# A nanobody against an arginine-bearing surface of MarA

An arginine on a short helix of MarA, the multiple antibiotic resistance protein of Enterobacterales, was the most distinctive residue of this site. Such a side chain offers both a positive charge and a surface to pack against.

Target sequence: MTTFTKDVINDIISWIEVNIDTPLSVQCVAEYSGYSKWHLQRIFKKETGLTLGKYIRNRKLTLIAQNLKNSNEPILSLACRYGFESQQSFTRSFTHYFSVSPHRYRTSDFRAEYKYIHQPSSPGRNRPVTKI

Starting nanobody: EVQLVESGGGLVQAGGSLRLSCVASGITFSFKAMAWYRQPPGNERDWVATIARSRTFYADSVKGRFTVSRDNAKNTLYLQMNSLEPEDTATYYCWDSRRLIWGQGTLVTVSS

A model of the two together, with the target as the first chain:
């Protein structure tokens, strides 16, 4: 394990979090980091276990889920704020990731702050399951 | 320390107009996705309007009367409120979705 590579990935993650509510692309992150897109994706997956694109998508979906519980903002408006182009595309991604529609998630009575205990990118059947 | 400061509230007669401002202080940050919320006395906060890049969204109760806009050079978000109704009486907040923080609020009172 290299401390330098881990520090670089942590810096990239911090930058992603500051910019997560924009149409953030792998190209944007590559430009920030100074790495080629190809090298960036390789080191990012090695250190995190996720492709950069999947990481960004999962983070956006998680933040939207938090906003669904904490406001009455329309689903389309929330999706647009995080760079999803349509409610249909957003709903498919959200439902795939959380196994529940955005509307149903918002109206459910369980605590919205489960923090998504299992890793969303690789949930596996024997990993803890979020109750929804 | 990052702060959002709303201003422009006050007492206005029904049918009147106000323009609210929200100025970010502490750091310069992106206004790519900002929203206005309001909290009527004794009620929960309700969403009012969102500006996200090239798109704007409005609650049905304010469509055609309210306009959200921004001036990135001044780090300022605006809410132009026209044809105000007593039901618009509330404390108005701006909100930064990236940092999940609220401003202090500015009170708008609409009298009949």
């Amino acid at each position: 394990m290299t401390t330098f590579t881990k520090d670089v990935i942590n810096d990239i993650i911090s930058w992603i979090e500051v910019n997560i509510d924009t149409p953030l692309s792998v190209q944007c992150v590559a430009e920030y980091s100074g790495y080629s897109k190809w090298h960036l994706q390789r080191i990012f997956k090695k250190e995190t276990g996720l492709t950069l694109g999947k990481y960004i998508r999962n983070r956006k979906l998680t933040l939207i889920a938090q906003n669904l519980k904490n406001s009455n903002e329309p689903i389309l408006s929330l999706a647009c704020r995080y760079g999803f182009e349509s409610q249909q595309s957003f709903t498919r991604s959200f439902t795939h990731y959380f196994s529940v529609s955005p509307h149903r998630y918002r109206t459910s009575d369980f605590r919205a702050e489960y923090k998504y205990i299992h890793q969303p990118s690789s949930p596996g059947r024997n990993r803890p399951v979020t109750k929804i | 320390e990052v702060q959002l400061v709303e201003s422009g509230g006050g007492l206005v007669q029904a049918g009147g107009s106000l323009r609210l401002s929200c100025v970010a202080s502490g750091i310069t940050f992106s206004f790519k996705a900002m929203a206005w919320y309001r909290q009527p006395p004794g009620n929960e906060r309700d969403w009012v309007a969102t500006i996200a890049r090239s798109r704007t969204f409005y609650a049905d109760s304010v469509k055609g009367r309210f306009t959200v806009s921004r001036d990135n050079a001044k780090n300022t978000l605006y809410l132009q409120m026209n044809s105000l109704e007593p039901e618009d009486t509330a404390t108005y907040y701006c909100w930064d979705s990236r940092r999940l923080i609220w401003g202090q609020g500015t009170l708008v009172t609409v009298s009949s």

Every structure was computed, and each change's effect was inferred from the predicted interface rather than measured. Numbering runs sequentially along each chain, without antibody conventions.

At the start, the binder's Ala33, Thr50, Ala52 and Ser97 surrounded that arginine, the target's Arg81. Framework residues Tyr37 and Trp47 met the target loop from Ser71 to Pro74. Each design was compared with the parent, the best sequence up to that point.

## F57Y

F57Y in the binder weakened predicted binding. In the parent, Phe57 of CDR2 lay against the target's Leu76, Ser77 and Cys80. Tyrosine gave no reliable pose, perhaps because its hydroxyl was hard to accommodate on this largely nonpolar patch.

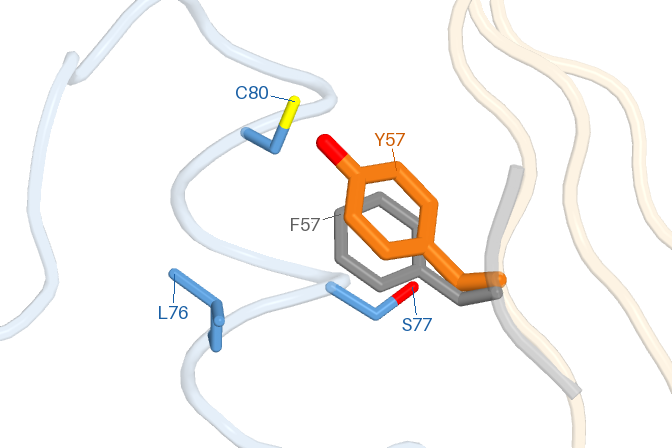
F57Y laid onto the parent's pose near Leu76, Ser77 and Cys80, with the old side chain gray, the new one orange and target residues blue. Here and below, any dashes link polar atoms that lie close in one sampled model; the discussion ignores those that don't recur across predictions.

## R98E

The model indicated that R98E weakened the interface. Arg98 of CDR3 had hydrogen-bonded to the backbone of the target's Val18 and rested against Val18 and Asp21. The variant could not be placed with confidence, plausibly because it brought a negative charge close to Asp21.

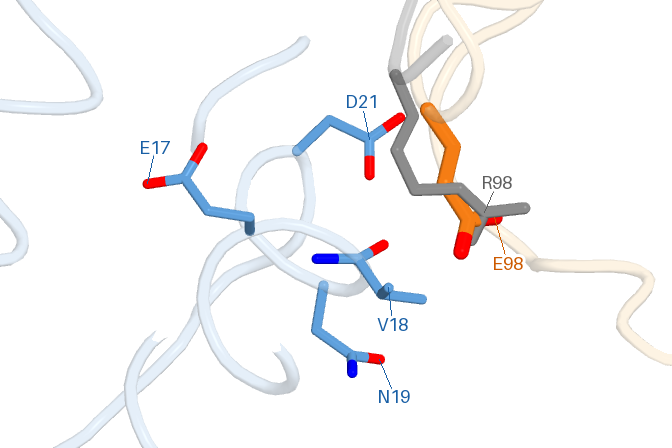
R98E laid onto the parent's pose beside the target's Glu17, Val18 and Asp21.

## A33H

As a result of A33H, predicted affinity fell. The methyl group of Ala33, in CDR1, had sat directly against the target's Arg81. Histidine left the pose uncertain, suggesting too little room for a ring.

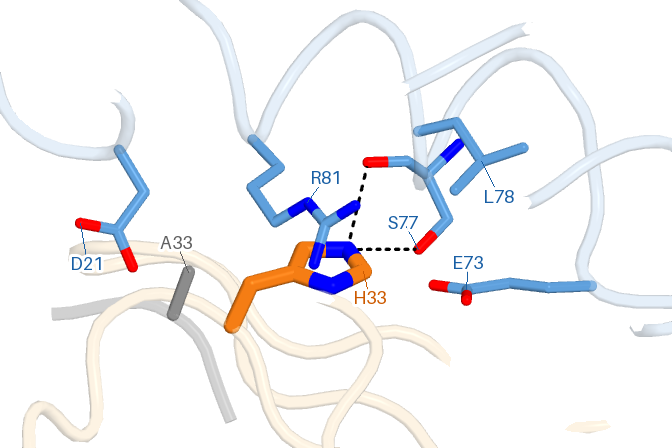
A33H with the target's Asp21, Ser77, Leu78 and Arg81.

## F57A

F57A lowered the computed strength of binding and yielded no dependable pose. Alanine removed the ring that had covered the target's Leu76, Ser77 and Cys80. Together with the tyrosine result, this implied a preference for a large, wholly nonpolar side chain.

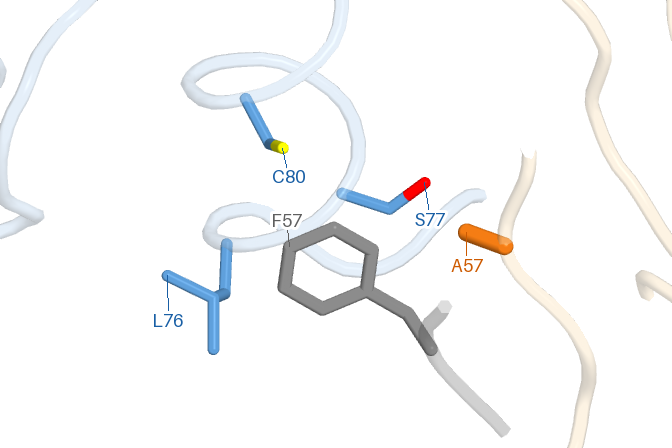
F57A with the target's Leu76, Ser77 and Cys80.

## T50Y

According to the model, T50Y weakened the interface. Thr50 of CDR2 had hydrogen-bonded to the target's Glu73 and Ser77 while touching Arg81. Tyrosine, which gave no settled pose, probably carried its hydroxyl too far out to replace those bonds.

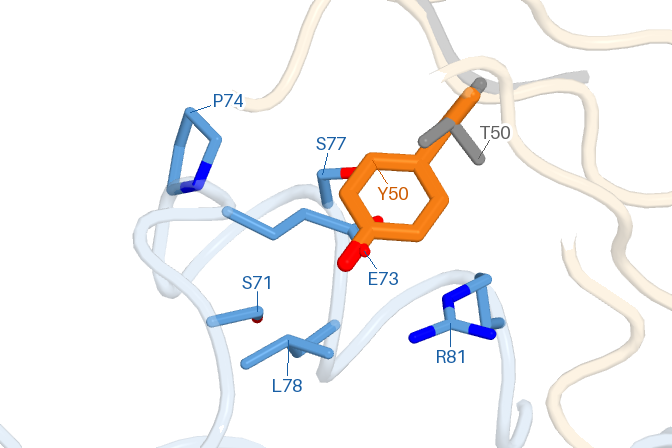
T50Y laid onto the parent's pose near the target's Glu73, Ser77 and Arg81.

## R53K

With R53K, predicted affinity stayed about the same, and the parent was retained. Arg53 of CDR2 had leaned on the target's Pro23, whereas lysine made no lasting contact. The binder's Ala52 also lost touch with Arg81, so neither contact appeared essential.

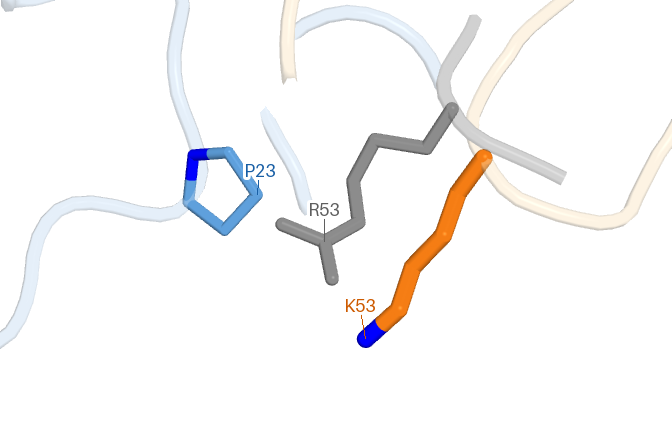
R53K beside the target's Pro23.

## T50L

T50L reduced modelled binding and left the pose unresolved. Leucine could not form threonine's hydrogen bonds to the target's Glu73 and Ser77. Like tyrosine, it was also larger, so the position seemed to call for a compact polar residue.

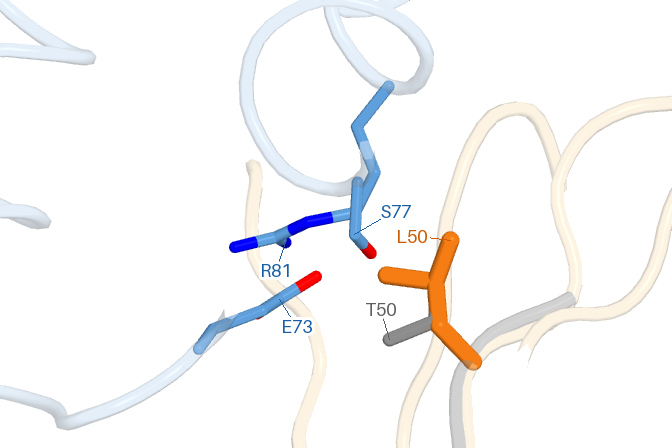
T50L laid onto the parent's pose near the target's Glu73, Ser77 and Arg81.

## A33K

The model gave A33K a weaker interface, without a trustworthy pose. Lysine put a long, positive side chain where alanine had touched the target's Arg81. Repulsion may have contributed, but crowding would explain the histidine result as well.

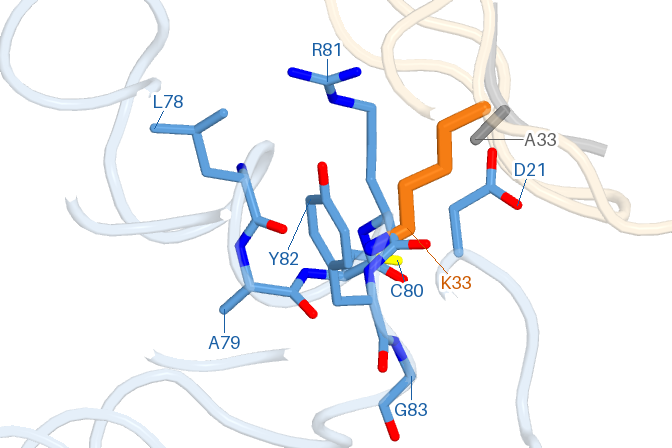
A33K laid onto the parent's pose near the target's Asp21, Leu78, Arg81 and Tyr82.

## S97R

S97R brought a loss of predicted affinity. Ser97 of CDR3 had hydrogen-bonded to the target's Asp21 and Arg81. Arginine might have paired with Asp21, but no convincing pose emerged, probably because of its bulk and charge beside Arg81.

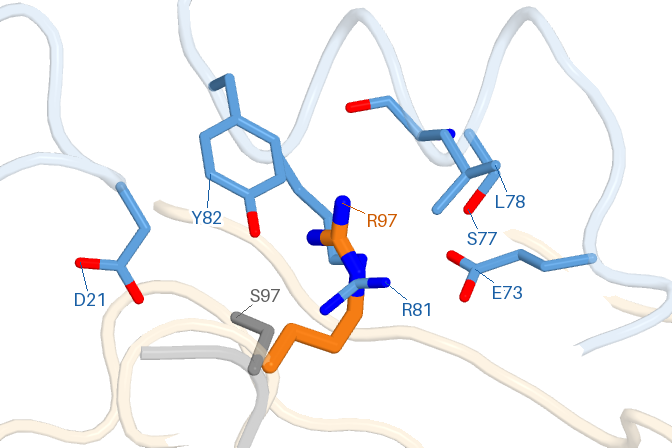
S97R laid onto the parent's pose near the target's Asp21, Arg81 and Tyr82.

## S97G

S97G greatly strengthened predicted binding, and this design became the parent. Glycine gave up serine's hydrogen bonds and only grazed the target's Arg81 and Tyr82. Around it, the binder's Ala33 gained a backbone hydrogen bond to Arg81, and Arg98 moved its hydrogen bond from the backbone of Val18 to that of Glu17.

The binder's Asp96 also ceased to lie near the like-charged Asp21, while Ala52 lost contact with Arg81. Removing the side chain apparently let the loop settle better, consistent with the poor result for arginine.

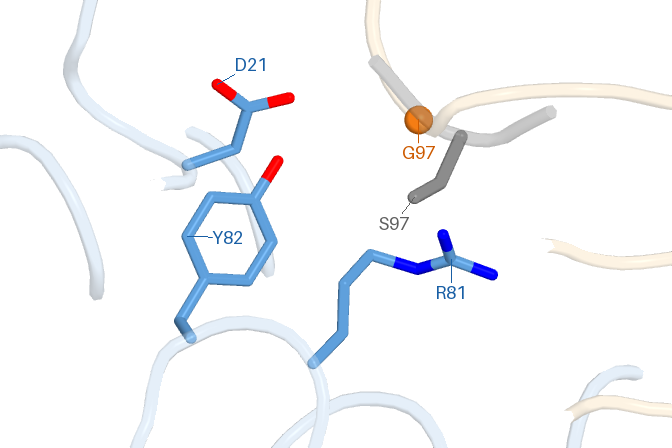
S97G with the target's Asp21, Arg81 and Tyr82.

## A33V+M34L

In the model, A33V+M34L greatly weakened the interface, and no reliable pose remained. In CDR1, Ala33 had packed against the target's Arg81 and bonded to it through the backbone, while Met34 had scarcely reached it. Crowding by valine would fit the earlier swaps at position 33, but the two changes were not separated.

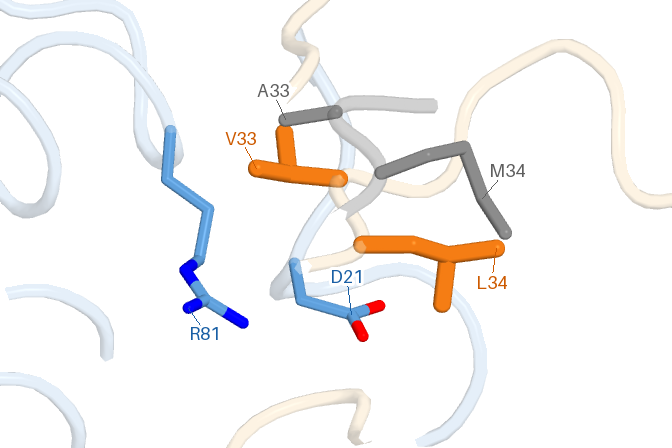
A33V+M34L near the target's Asp21 and Arg81.

## F31N+W95E

As a result of F31N+W95E, predicted affinity rose, and both swaps were carried forward. In CDR3, Trp95 had packed against the target's Arg81, and Glu95 instead formed a salt bridge with it. In CDR1, Phe31 had touched the target's terminal Ile132, whereas Asn31 brushed Asp21 and Thr22.

Elsewhere, the binder's Thr50 packed against Arg81 and the Gly97 backbone bonded to Tyr82, although Ala33 lost its backbone bond and Asp96 again approached Asp21. The salt bridge was a plausible source of the gain, but neither swap was tested alone.

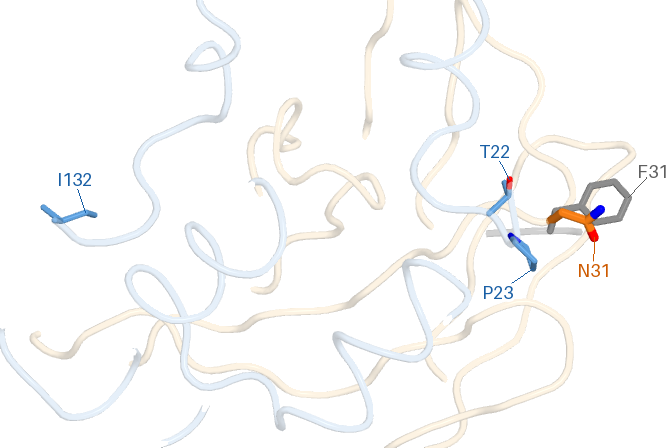
The F31N swap with the target's Thr22, Pro23 and Ile132.

## R98Y

R98Y sharply weakened predicted binding. Arg98 had bonded to the backbone of the target's Glu17 and lain against Ile20 and Asp21. Tyrosine kept these contacts, added hydrogen bonds to Glu17 and Tyr82, and reached Val18 and Leu63.

This broader footprint did not explain the result. The likelier costs were the missing positive charge between Glu17 and Asp21, and the loss of contact between the binder's Arg99 and the target's Asn67.

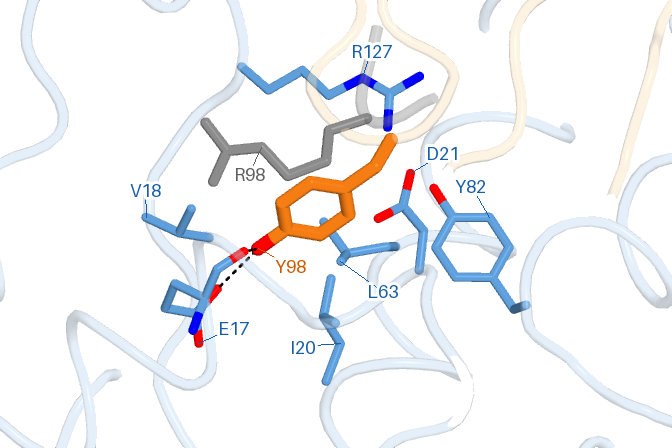
R98Y with the target's Glu17, Val18, Ile20, Asp21, Leu63 and Tyr82.

## R99L

The model found a stronger interface with R99L, which became the parent. Arg99 of CDR3 had touched and hydrogen-bonded to the target's Asn67. Leucine gave up the bond but packed against both Asn67 and Arg81.

The binder's Asp96 no longer lay close to Asp21, while the Thr50 contact with Arg81 and the Gly97 bond to Tyr82 disappeared. An uncharged side chain probably made a better neighbor for Arg81 than another arginine.

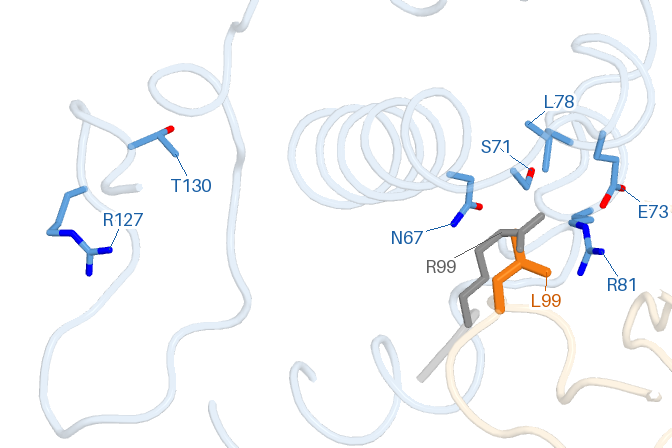
R99L with the target's Asn67, Glu73, Leu78 and Arg81.

## R98F

R98F caused a large loss of predicted affinity. In the parent, Arg98 formed a salt bridge and a hydrogen bond with the target's Glu17. Phenylalanine made neither, packing against Ile20, Asp21, Lys60 and Tyr82 in a shifted pose.

The binder's Asn31 left Thr22, Arg53 lost its bond to the Cys80 backbone, and Gly97 lost its bond to Arg81. Thr50 regained Arg81, but Asp96 returned toward Asp21. Glutamate, tyrosine and phenylalanine thus all pointed to a need for arginine's charge here.

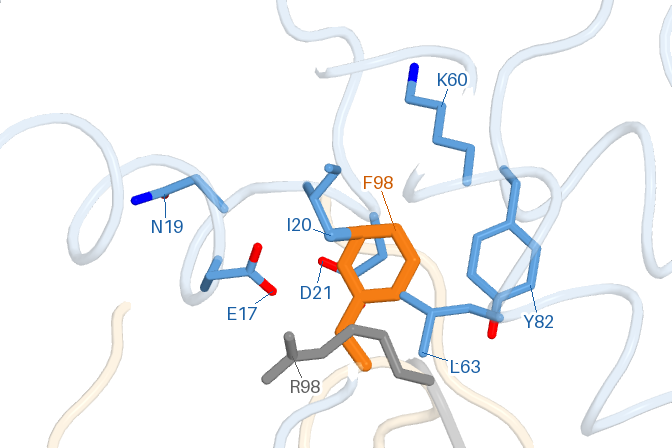
R98F near the target's Glu17, Ile20, Asp21, Lys60 and Tyr82, with the old binder laid onto the new pose.

## What the MarA surface favored

The best design carried F31N+W95E+S97G+R99L. It had a confidently modelled interface and was predicted to bind far better than the starting nanobody.

Final sequence: EVQLVESGGGLVQAGGSLRLSCVASGITFSNKAMAWYRQPPGNERDWVATIARSRTFYADSVKGRFTVSRDNAKNTLYLQMNSLEPEDTATYYCEDGRLLIWGQGTLVTVSS

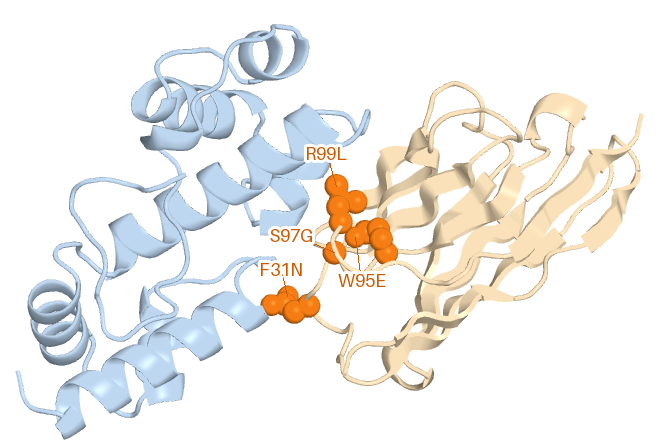
The final complex, with MarA pale blue, the binder pale orange and side chains that differ from the start as orange spheres.

The predictions favored a close fit around the target's Arg81: a small Ala33, a Gly97 free of any side chain, a nonpolar Leu99 and an acidic Glu95, the last tested only alongside Asn31. The target's acidic Glu17 and Asp21 suited positive partners, supplied by the binder's Arg98 and the untested Lys32.

A compact, polar Thr50 was preferred against the target's Glu73 and Ser77, and the nonpolar ring of Phe57 against Leu76 and Cys80. The binder's Tyr37 and Trp47 held the loop from Ser71 to Pro74 but were never varied, while position 53 tolerated lysine. The predictions disfavored added bulk at binder positions 33, 50 and 97, trimming or hydroxylating Phe57, and exchanging Arg98 for an acidic or aromatic residue, even one that made more contacts.